User: The target is an antibiotic biosynthesis monooxygenase from a Nitrospinota bacterium: MYIVMNRFQVAEGREGEFEEIWRTRDSYLKEVDGFREFNLLRGEGGDFISHTIWESKSAFEGWVGSDAFHKAHSRASETPPDIFAGPAKVSMYDVLMTQTK

The starting binder is a nanobody: QVKLEESGGGLVQAGGSLRLSCAASGRISSYYFMGWFRQTPGKERELVAAISLSNGRTHYADSVKGRFTISRDNAKSTVYLQMNSLKPEDTAVYYCAAFLPNFPPAYWGPGTQVTVSS

A model of the two together, with the target as the first chain:
Amino acid sequence: MYIVMNRFQVAEGREGEFEEIWRTRDSYLKEVDGFREFNLLRGEGGDFISHTIWESKSAFEGWVGSDAFHKAHSRASETPPDIFAGPAKVSMYDVLMTQTK
Amino acid sequence: QVKLEESGGGLVQAGGSLRLSCAASGRISSYYFMGWFRQTPGKERELVAAISLSNGRTHYADSVKGRFTISRDNAKSTVYLQMNSLKPEDTAVYYCAAFLPNFPPAYWGPGTQVTVSS
Repeated sequence: MYIVMNRFQVAEGREGEFEEIWRTRDSYLKEVDGFREFNLLRGEGGDFISHTIWESKSAFEGWVGSDAFHKAHSRASETPPDIFAGPAKVSMYDVLMTQTK
Repeated sequence: QVKLEESGGGLVQAGGSLRLSCAASGRISSYYFMGWFRQTPGKERELVAAISLSNGRTHYADSVKGRFTISRDNAKSTVYLQMNSLKPEDTAVYYCAAFLPNFPPAYWGPGTQVTVSS
């Protein structure tokens, strides 16, 4: 399993607007082979993470060439530039251990 | 801070070629995509082409497949768009962008005008 996270710094008072962008966007991830799960995480102080789980690194990379990728990125910027307090950061991880109940 | 700077725009006759360059200053994670969007007056920006900074995988809009080629200079933070067989319909402002998967672009260049005369 492979995890991709985008971490955002959202400007004070713009958190609701940021959440609305995610709630109303067109997502085509359900069409992608090897996609498992998407979570939007809210932390303190404008900290947010978009969290995706993939069957493999190859599944994530295969998404780039797909029609789903094109559709998701065709209308790429409706976000006001000042919604962010700083740059986004990306981190990617292989899952080494999982425990479930 | 990451800044994107485009070059290579201009006026060209239909059937001609143009090469756009986008140089990034500062550090961009290898998990970013870089590429081009274009915008004509009265329309939204549309994705033209993108390349993964981690593995070089490419994406093209159907309208440019077979005519445009996106590439990256591995030694430099520079991405190129080779535009062949240009049509008047390709006339637009071309914006370089860097974006994370499934999220609106984090970085934009100021844009460069491409005009294709008939």

Where does it sit?

Expert: Its CDR3 loop lies against target strand residues Asn6 and Phe8 and helix residues Phe18 and Trp22, while CDR2 and the framework meet the stretch from Glu61 to Ala76. Numbering is sequential along each chain, not an antibody scheme. All structures and binding outcomes here are computed predictions, not assay measurements.

User: The first trial is Thr58Ala, at a CDR2 position with no steady target contact. How does it stack up against the start?

Expert: Ahead in predicted binding, so it becomes the parent, the design that mutations build on. Ala58 only grazes target Val64, and binder Asn102 gains a backbone hydrogen bond to target Arg25. The benefit may be indirect.

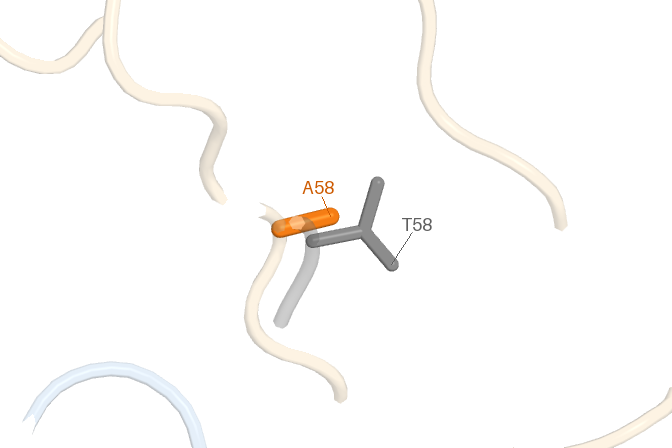
Thr58Ala, with no target residue near enough to draw; close-ups show old side chains gray, new ones orange and target residues blue. Dashes in these pictures mark polar contacts in a single prediction; some don't hold up in repeat predictions, and the text doesn't count them.

User: Does Tyr32Met+Pro101Arg impair binding? Tyr32 in CDR1 brushes target Ala88; Pro101 in CDR3 rests on target Trp63, its backbone hydrogen-bonding to Asn6.

Expert: Yes, severely: the prediction finds no reliable pose. A long, charged arginine probably suits these aromatic surroundings poorly, though Met32 could contribute.

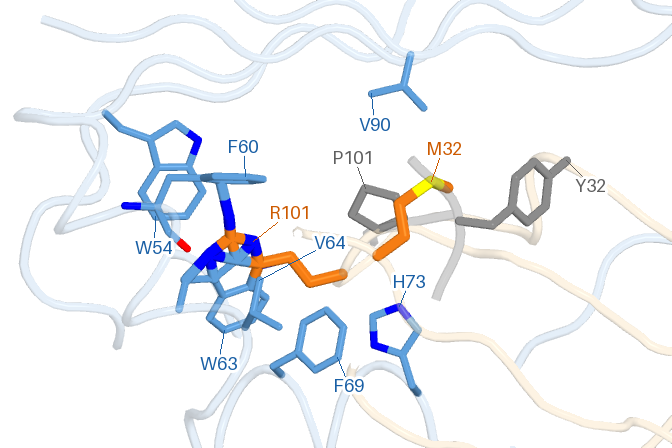
Tyr32Met+Pro101Arg near target Trp63, Phe69 and Val90.

User: How should Arg57Lys+Pro105Gln rank? Arg57 in CDR2 touches target Glu61 and Val64; Pro105 in CDR3 shares a backbone hydrogen bond with target Thr79.

Expert: Far above the parent in predicted binding, and it takes over. The pose shifts, Lys57 has no steady contact, and Gln105 lies against target Ile21, Ser77 and Thr79. Glutamine may fit this partly polar loop better, and unlike proline it has a backbone NH, but neither mutation is tested alone.

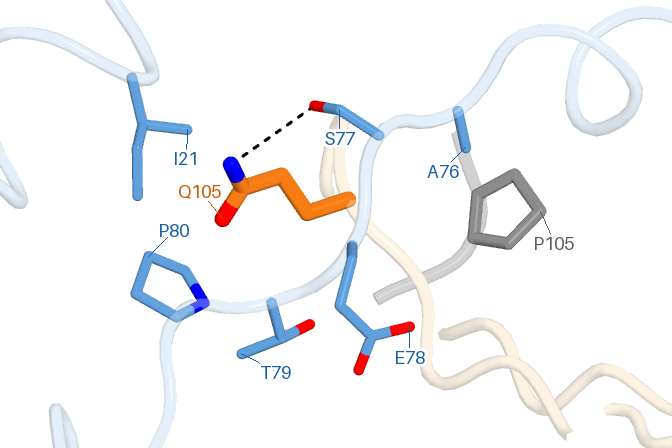
Pro105Gln near target Ile21, Ser77 and Thr79, with the binders superimposed.

User: Pro104 in CDR3 nestles against target Ile21, Trp22 and Arg25. What affinity change is expected for Pro104Ser?

Expert: A large predicted decrease, with no dependable pose. Proline's ring probably supplies both nonpolar contact and loop rigidity, which serine lacks.

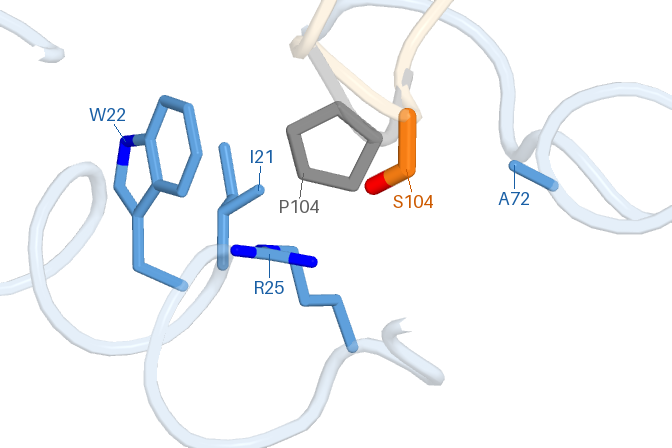
Pro104Ser beside target Ile21, Trp22 and Arg25.

User: How does Lys57Ser+Ala106Glu compare? Lys57 has no steady partner, while the backbone of Ala106 in CDR3 hydrogen-bonds to target Ser77 and Thr79.

Expert: Far behind in the predictions, without a trustworthy pose. Glutamate may crowd that close backbone pairing, though its effect is not isolated.

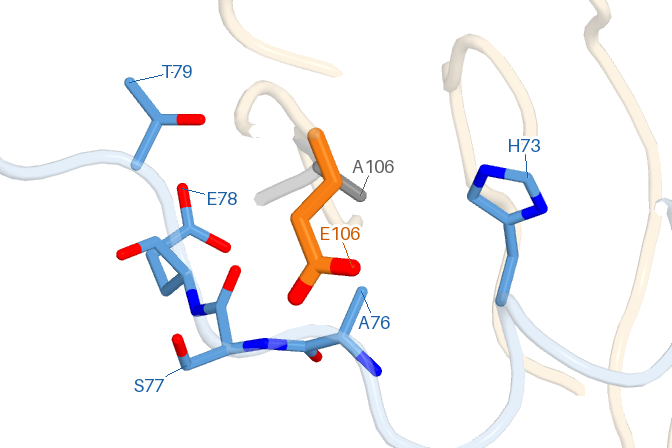
Ala106Glu near target Ala76, Ser77 and Thr79, with the binders superimposed.

User: Does Phe33Pro+Ala106Ile hurt binding? Phe33 in CDR1 contacts target Val64, Phe69 and His70, and Ala106 has those backbone bonds.

Expert: Yes, predicted binding drops sharply. Pro33 keeps only target Val64, and Ile106 meets His73 and Ala76 but loses the backbone bonds. Both the missing ring and the added bulk could matter.

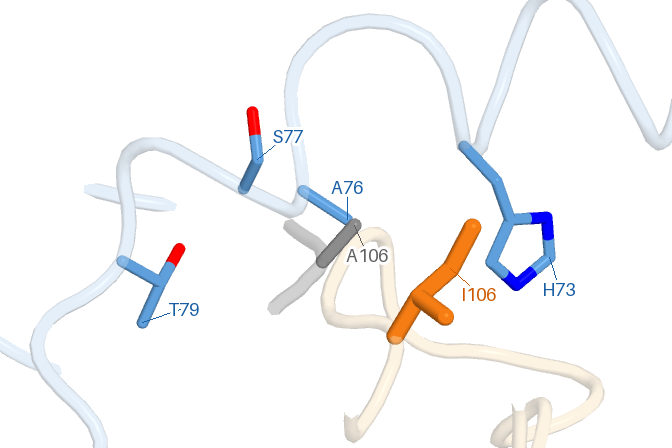
Ala106Ile near target His73, Ala76 and Thr79.

User: In CDR3, Leu100 touches target Asn6 and Phe8, and Tyr107 touches Thr79. Where does Leu100Met+Tyr107Trp rank?

Expert: Level in predicted binding, so the parent stays. Met100 contacts target Phe8 and Ala88, while Trp107 keeps Thr79 and adds Phe84. Similar chemistry seems tolerated, but the extra contact brings no net gain.

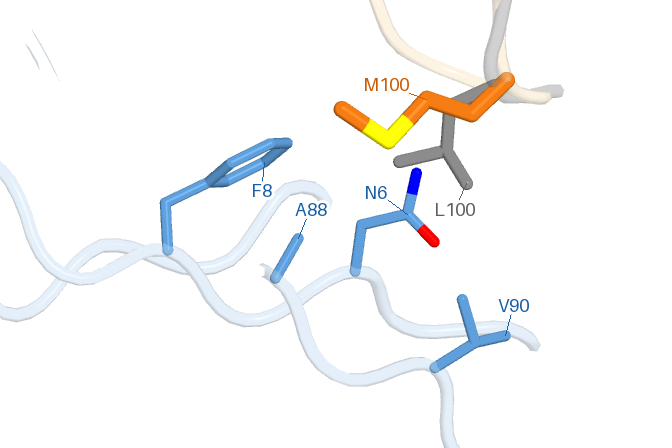
Leu100Met near target Asn6, Phe8 and Ala88.

User: What affinity change is expected for Tyr31Val+Tyr32Ser in CDR1? Tyr31 lies on target Val90 and Met92; Tyr32 now has no steady contact.

Expert: A predicted increase, making this the parent. Neither new residue steadily touches the target, but binder Arg27 gains target Gly86, and binder Ser30 hydrogen-bonds to the backbone of target Ala88. Removing the rings may let CDR1 settle differently.

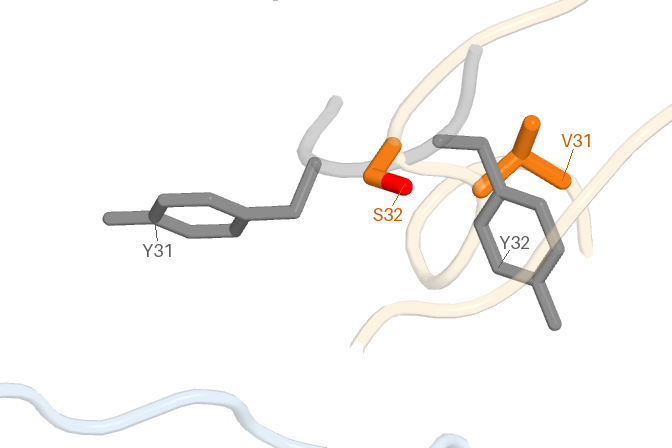
Tyr31Val+Tyr32Ser with the binders superimposed and no target residue near enough to draw.

User: How does Arg27Gln+Phe103Tyr stack up? Arg27 hydrogen-bonds to target Phe84's backbone and touches Gly86 and Pro87. Phe103 in CDR3 sits among target Phe8, Phe18, Ile21, Trp22, Thr79 and Phe84.

Expert: Roughly level in predicted binding, and not carried forward. Gln27 loses the hydrogen bond, while Tyr103 keeps all those neighbours except target Ile21. This hydrophobic pocket seems to accept either ring.

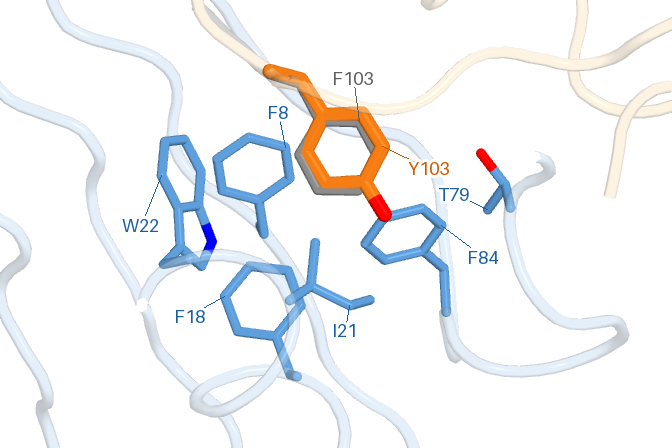
Phe103Tyr among target Phe8, Phe18, Trp22 and Phe84.

User: Does Ser30Thr+Asn102Asp impair binding? Ser30 hydrogen-bonds to target Ala88, and Asn102 in CDR3 to target Val4, Ser50 and Thr52.

Expert: Yes, greatly, according to the predictions. Thr30 loses its bond, and Asp102 bonds only to target Ser50. Aspartate adds charge and lacks the amide donor, plausibly disrupting the network, but Thr30 may share responsibility.

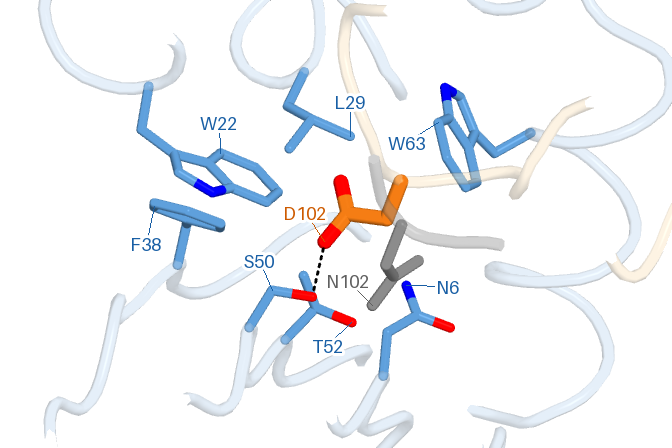
Asn102Asp near target Asn6, Ser50 and Thr52.

User: Phe99 in CDR3 leans on target His73. How should Phe99Ser rank?

Expert: Far below the parent in predicted binding. Ser99 still touches target His73 and even hydrogen-bonds to it, which apparently cannot replace a ring's broad face.

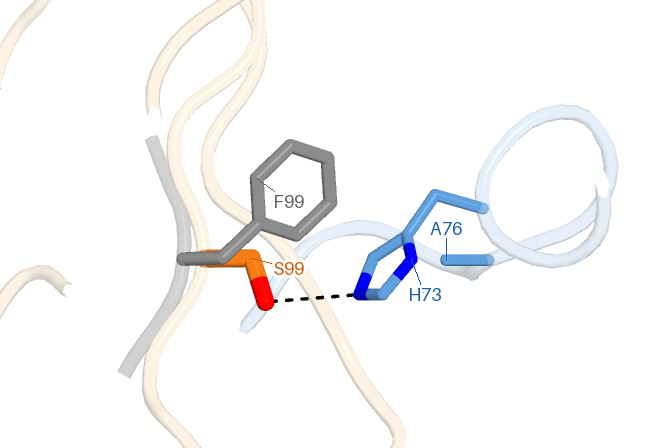
Phe99Ser beside target His73 and Ala76.

User: And the expected affinity change for Phe99Trp, at that same contact?

Expert: A large predicted decrease. Trp99 keeps target His73, but binder Asn102 loses its bond to target Val4. The larger ring may nudge CDR3 out of place, suggesting that exact size matters.

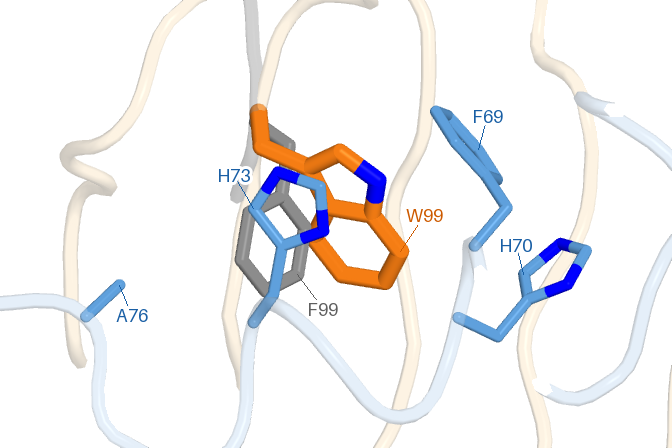
Phe99Trp near target Phe69, His70 and His73.

User: How does His59Leu compare? This CDR2 histidine hydrogen-bonds to target Asp67 and touches His70.

Expert: Far behind in predicted binding. Leu59 only skims target Val64, Phe69 and His70, and nearby framework contacts disappear. Its side chain cannot hydrogen-bond, which probably loosens the hold on this helix.

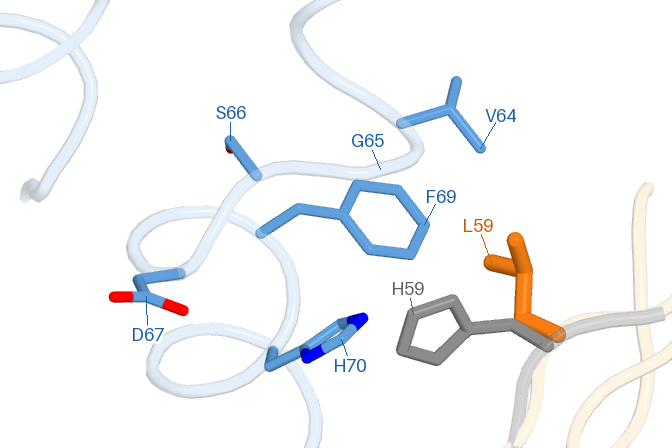
His59Leu near target Asp67, Phe69 and His70.

User: Does Arg27Tyr+Pro104Ala weaken binding? Arg27 contacts target Phe84, Gly86 and Pro87; Pro104 contacts target Ile21, Trp22 and Arg25.

Expert: Yes, heavily in the predictions, which settle on no pose. Since Pro104Ser alone does likewise, the missing proline is the likelier cause.

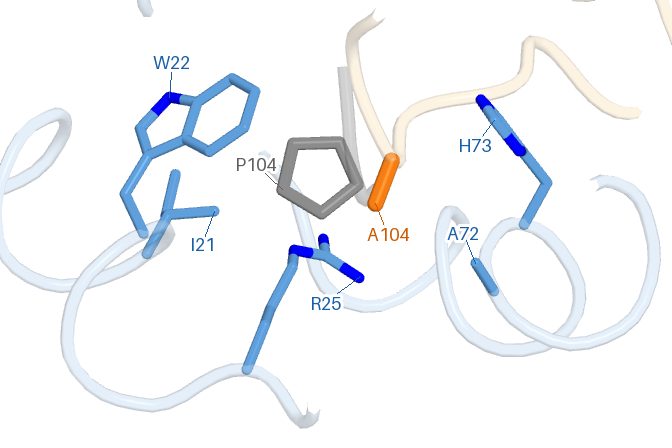
Pro104Ala beside target Ile21, Trp22 and Arg25.

User: Leu100 now touches target Phe84, and Phe103 occupies the aromatic pocket. Where does Leu100Gln+Phe103Leu rank?

Expert: Far below the parent in predicted binding, with no credible pose. Leucine may underfill the pocket, and glutamine makes a nonpolar contact polar; either could be responsible.

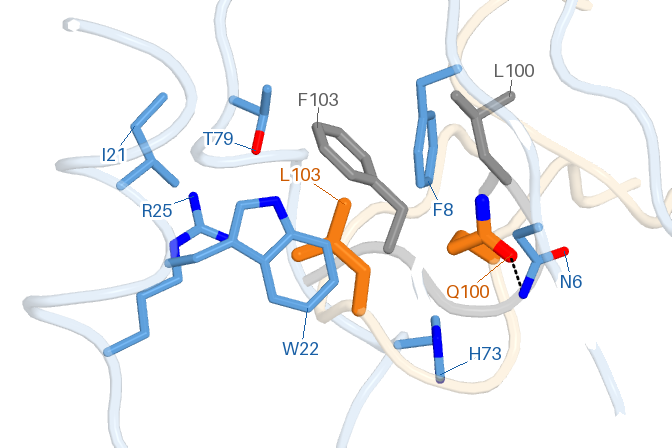
Leu100Gln+Phe103Leu near target Asn6, Phe8 and Trp22.

User: What affinity change is expected for Leu100Ile+Gln105Thr? Leu100 has target Phe84, and Gln105 spans target Ile21, Ser77, Glu78 and Thr79.

Expert: A large predicted decrease. Both keep their neighbours, and Thr105 adds a hydrogen bond to target Thr79, but binder Asn102 loses its bonds to target Val4 and Thr52. Side chains branching next to the backbone may distort CDR3.

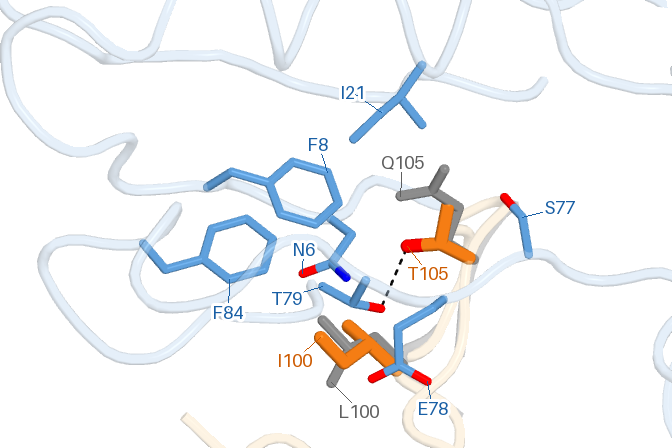
Leu100Ile+Gln105Thr near target Ile21, Thr79 and Phe84.

User: How does Ser29Ile+Pro104Ala stack up? Ser29 in CDR1 grazes target Pro87, and Pro104 lies against target Ile21, Trp22 and Arg25.

Expert: Far behind in the predictions, with no reliable pose. Losing the proline is again the probable cause, leaving Ile29's effect unknown.

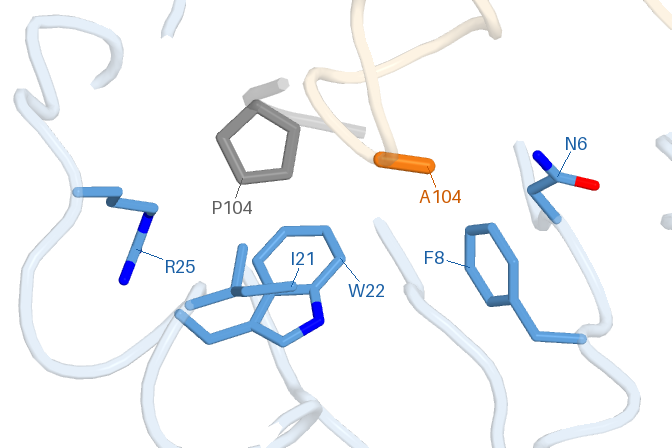
Pro104Ala near target Ile21, Trp22 and Arg25, with the binders superimposed.

User: Does Arg27Ser+Phe99Gly impair binding? Arg27 contacts target Phe84, Gly86 and Pro87, and Phe99 contacts target His73.

Expert: Yes, predicted binding falls steeply. Ser27 just brushes target Pro87, and Gly99 has no steady contact. Given the single mutations at 99, losing phenylalanine could explain this by itself.

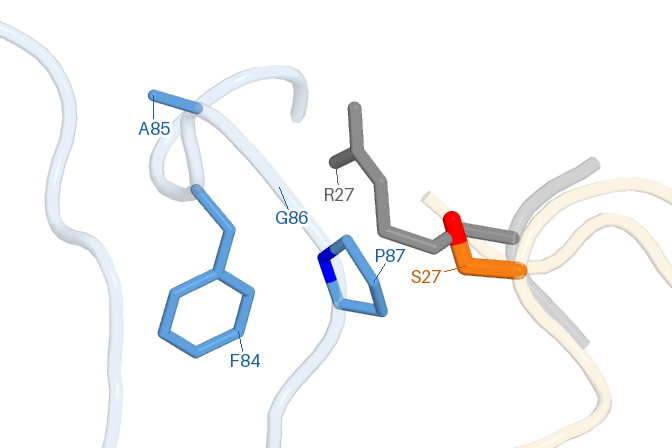
Arg27Ser near target Phe84, Gly86 and Pro87.

User: Which design is best overall?

Expert: The one carrying Tyr31Val+Tyr32Ser+Arg57Lys+Thr58Ala+Pro105Gln, predicted to bind far better than the start, with a confidently modelled interface: QVKLEESGGGLVQAGGSLRLSCAASGRISSVSFMGWFRQTPGKERELVAAISLSNGKAHYADSVKGRFTISRDNAKSTVYLQMNSLKPEDTAVYYCAAFLPNFPQAYWGPGTQVTVSS

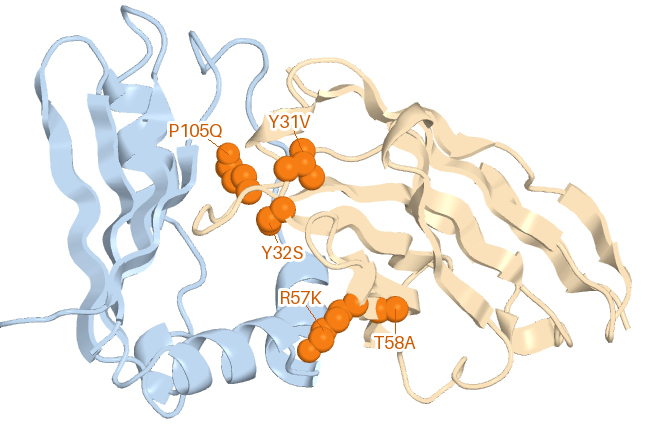
The final complex, with the target pale blue, the binder pale orange and changed side chains as orange spheres.

User: What does this target want from a binder?

Expert: The predictions favor a precisely shaped CDR3, with CDR2 support. Single mutations argue for keeping binder Phe99 against target His73, Pro104 against target Ile21 and Trp22, and His59 bonded to target Asp67.

Paired mutations suggest, less firmly, that the binder needs an aromatic ring at 103, leucine or methionine at 100, proline at 101, a neutral amide at 102, glutamine at 105 and a small residue at 106 for backbone pairing with target Ser77 and Thr79. Smaller side chains at binder positions 31, 32 and 58 are favored despite little direct contact.

The predictions disfavor resizing Phe99 or replacing Pro104, and warn against new charges or branching near the backbone in CDR3. An added hydrogen bond does not make up for a disturbed loop fit in these models.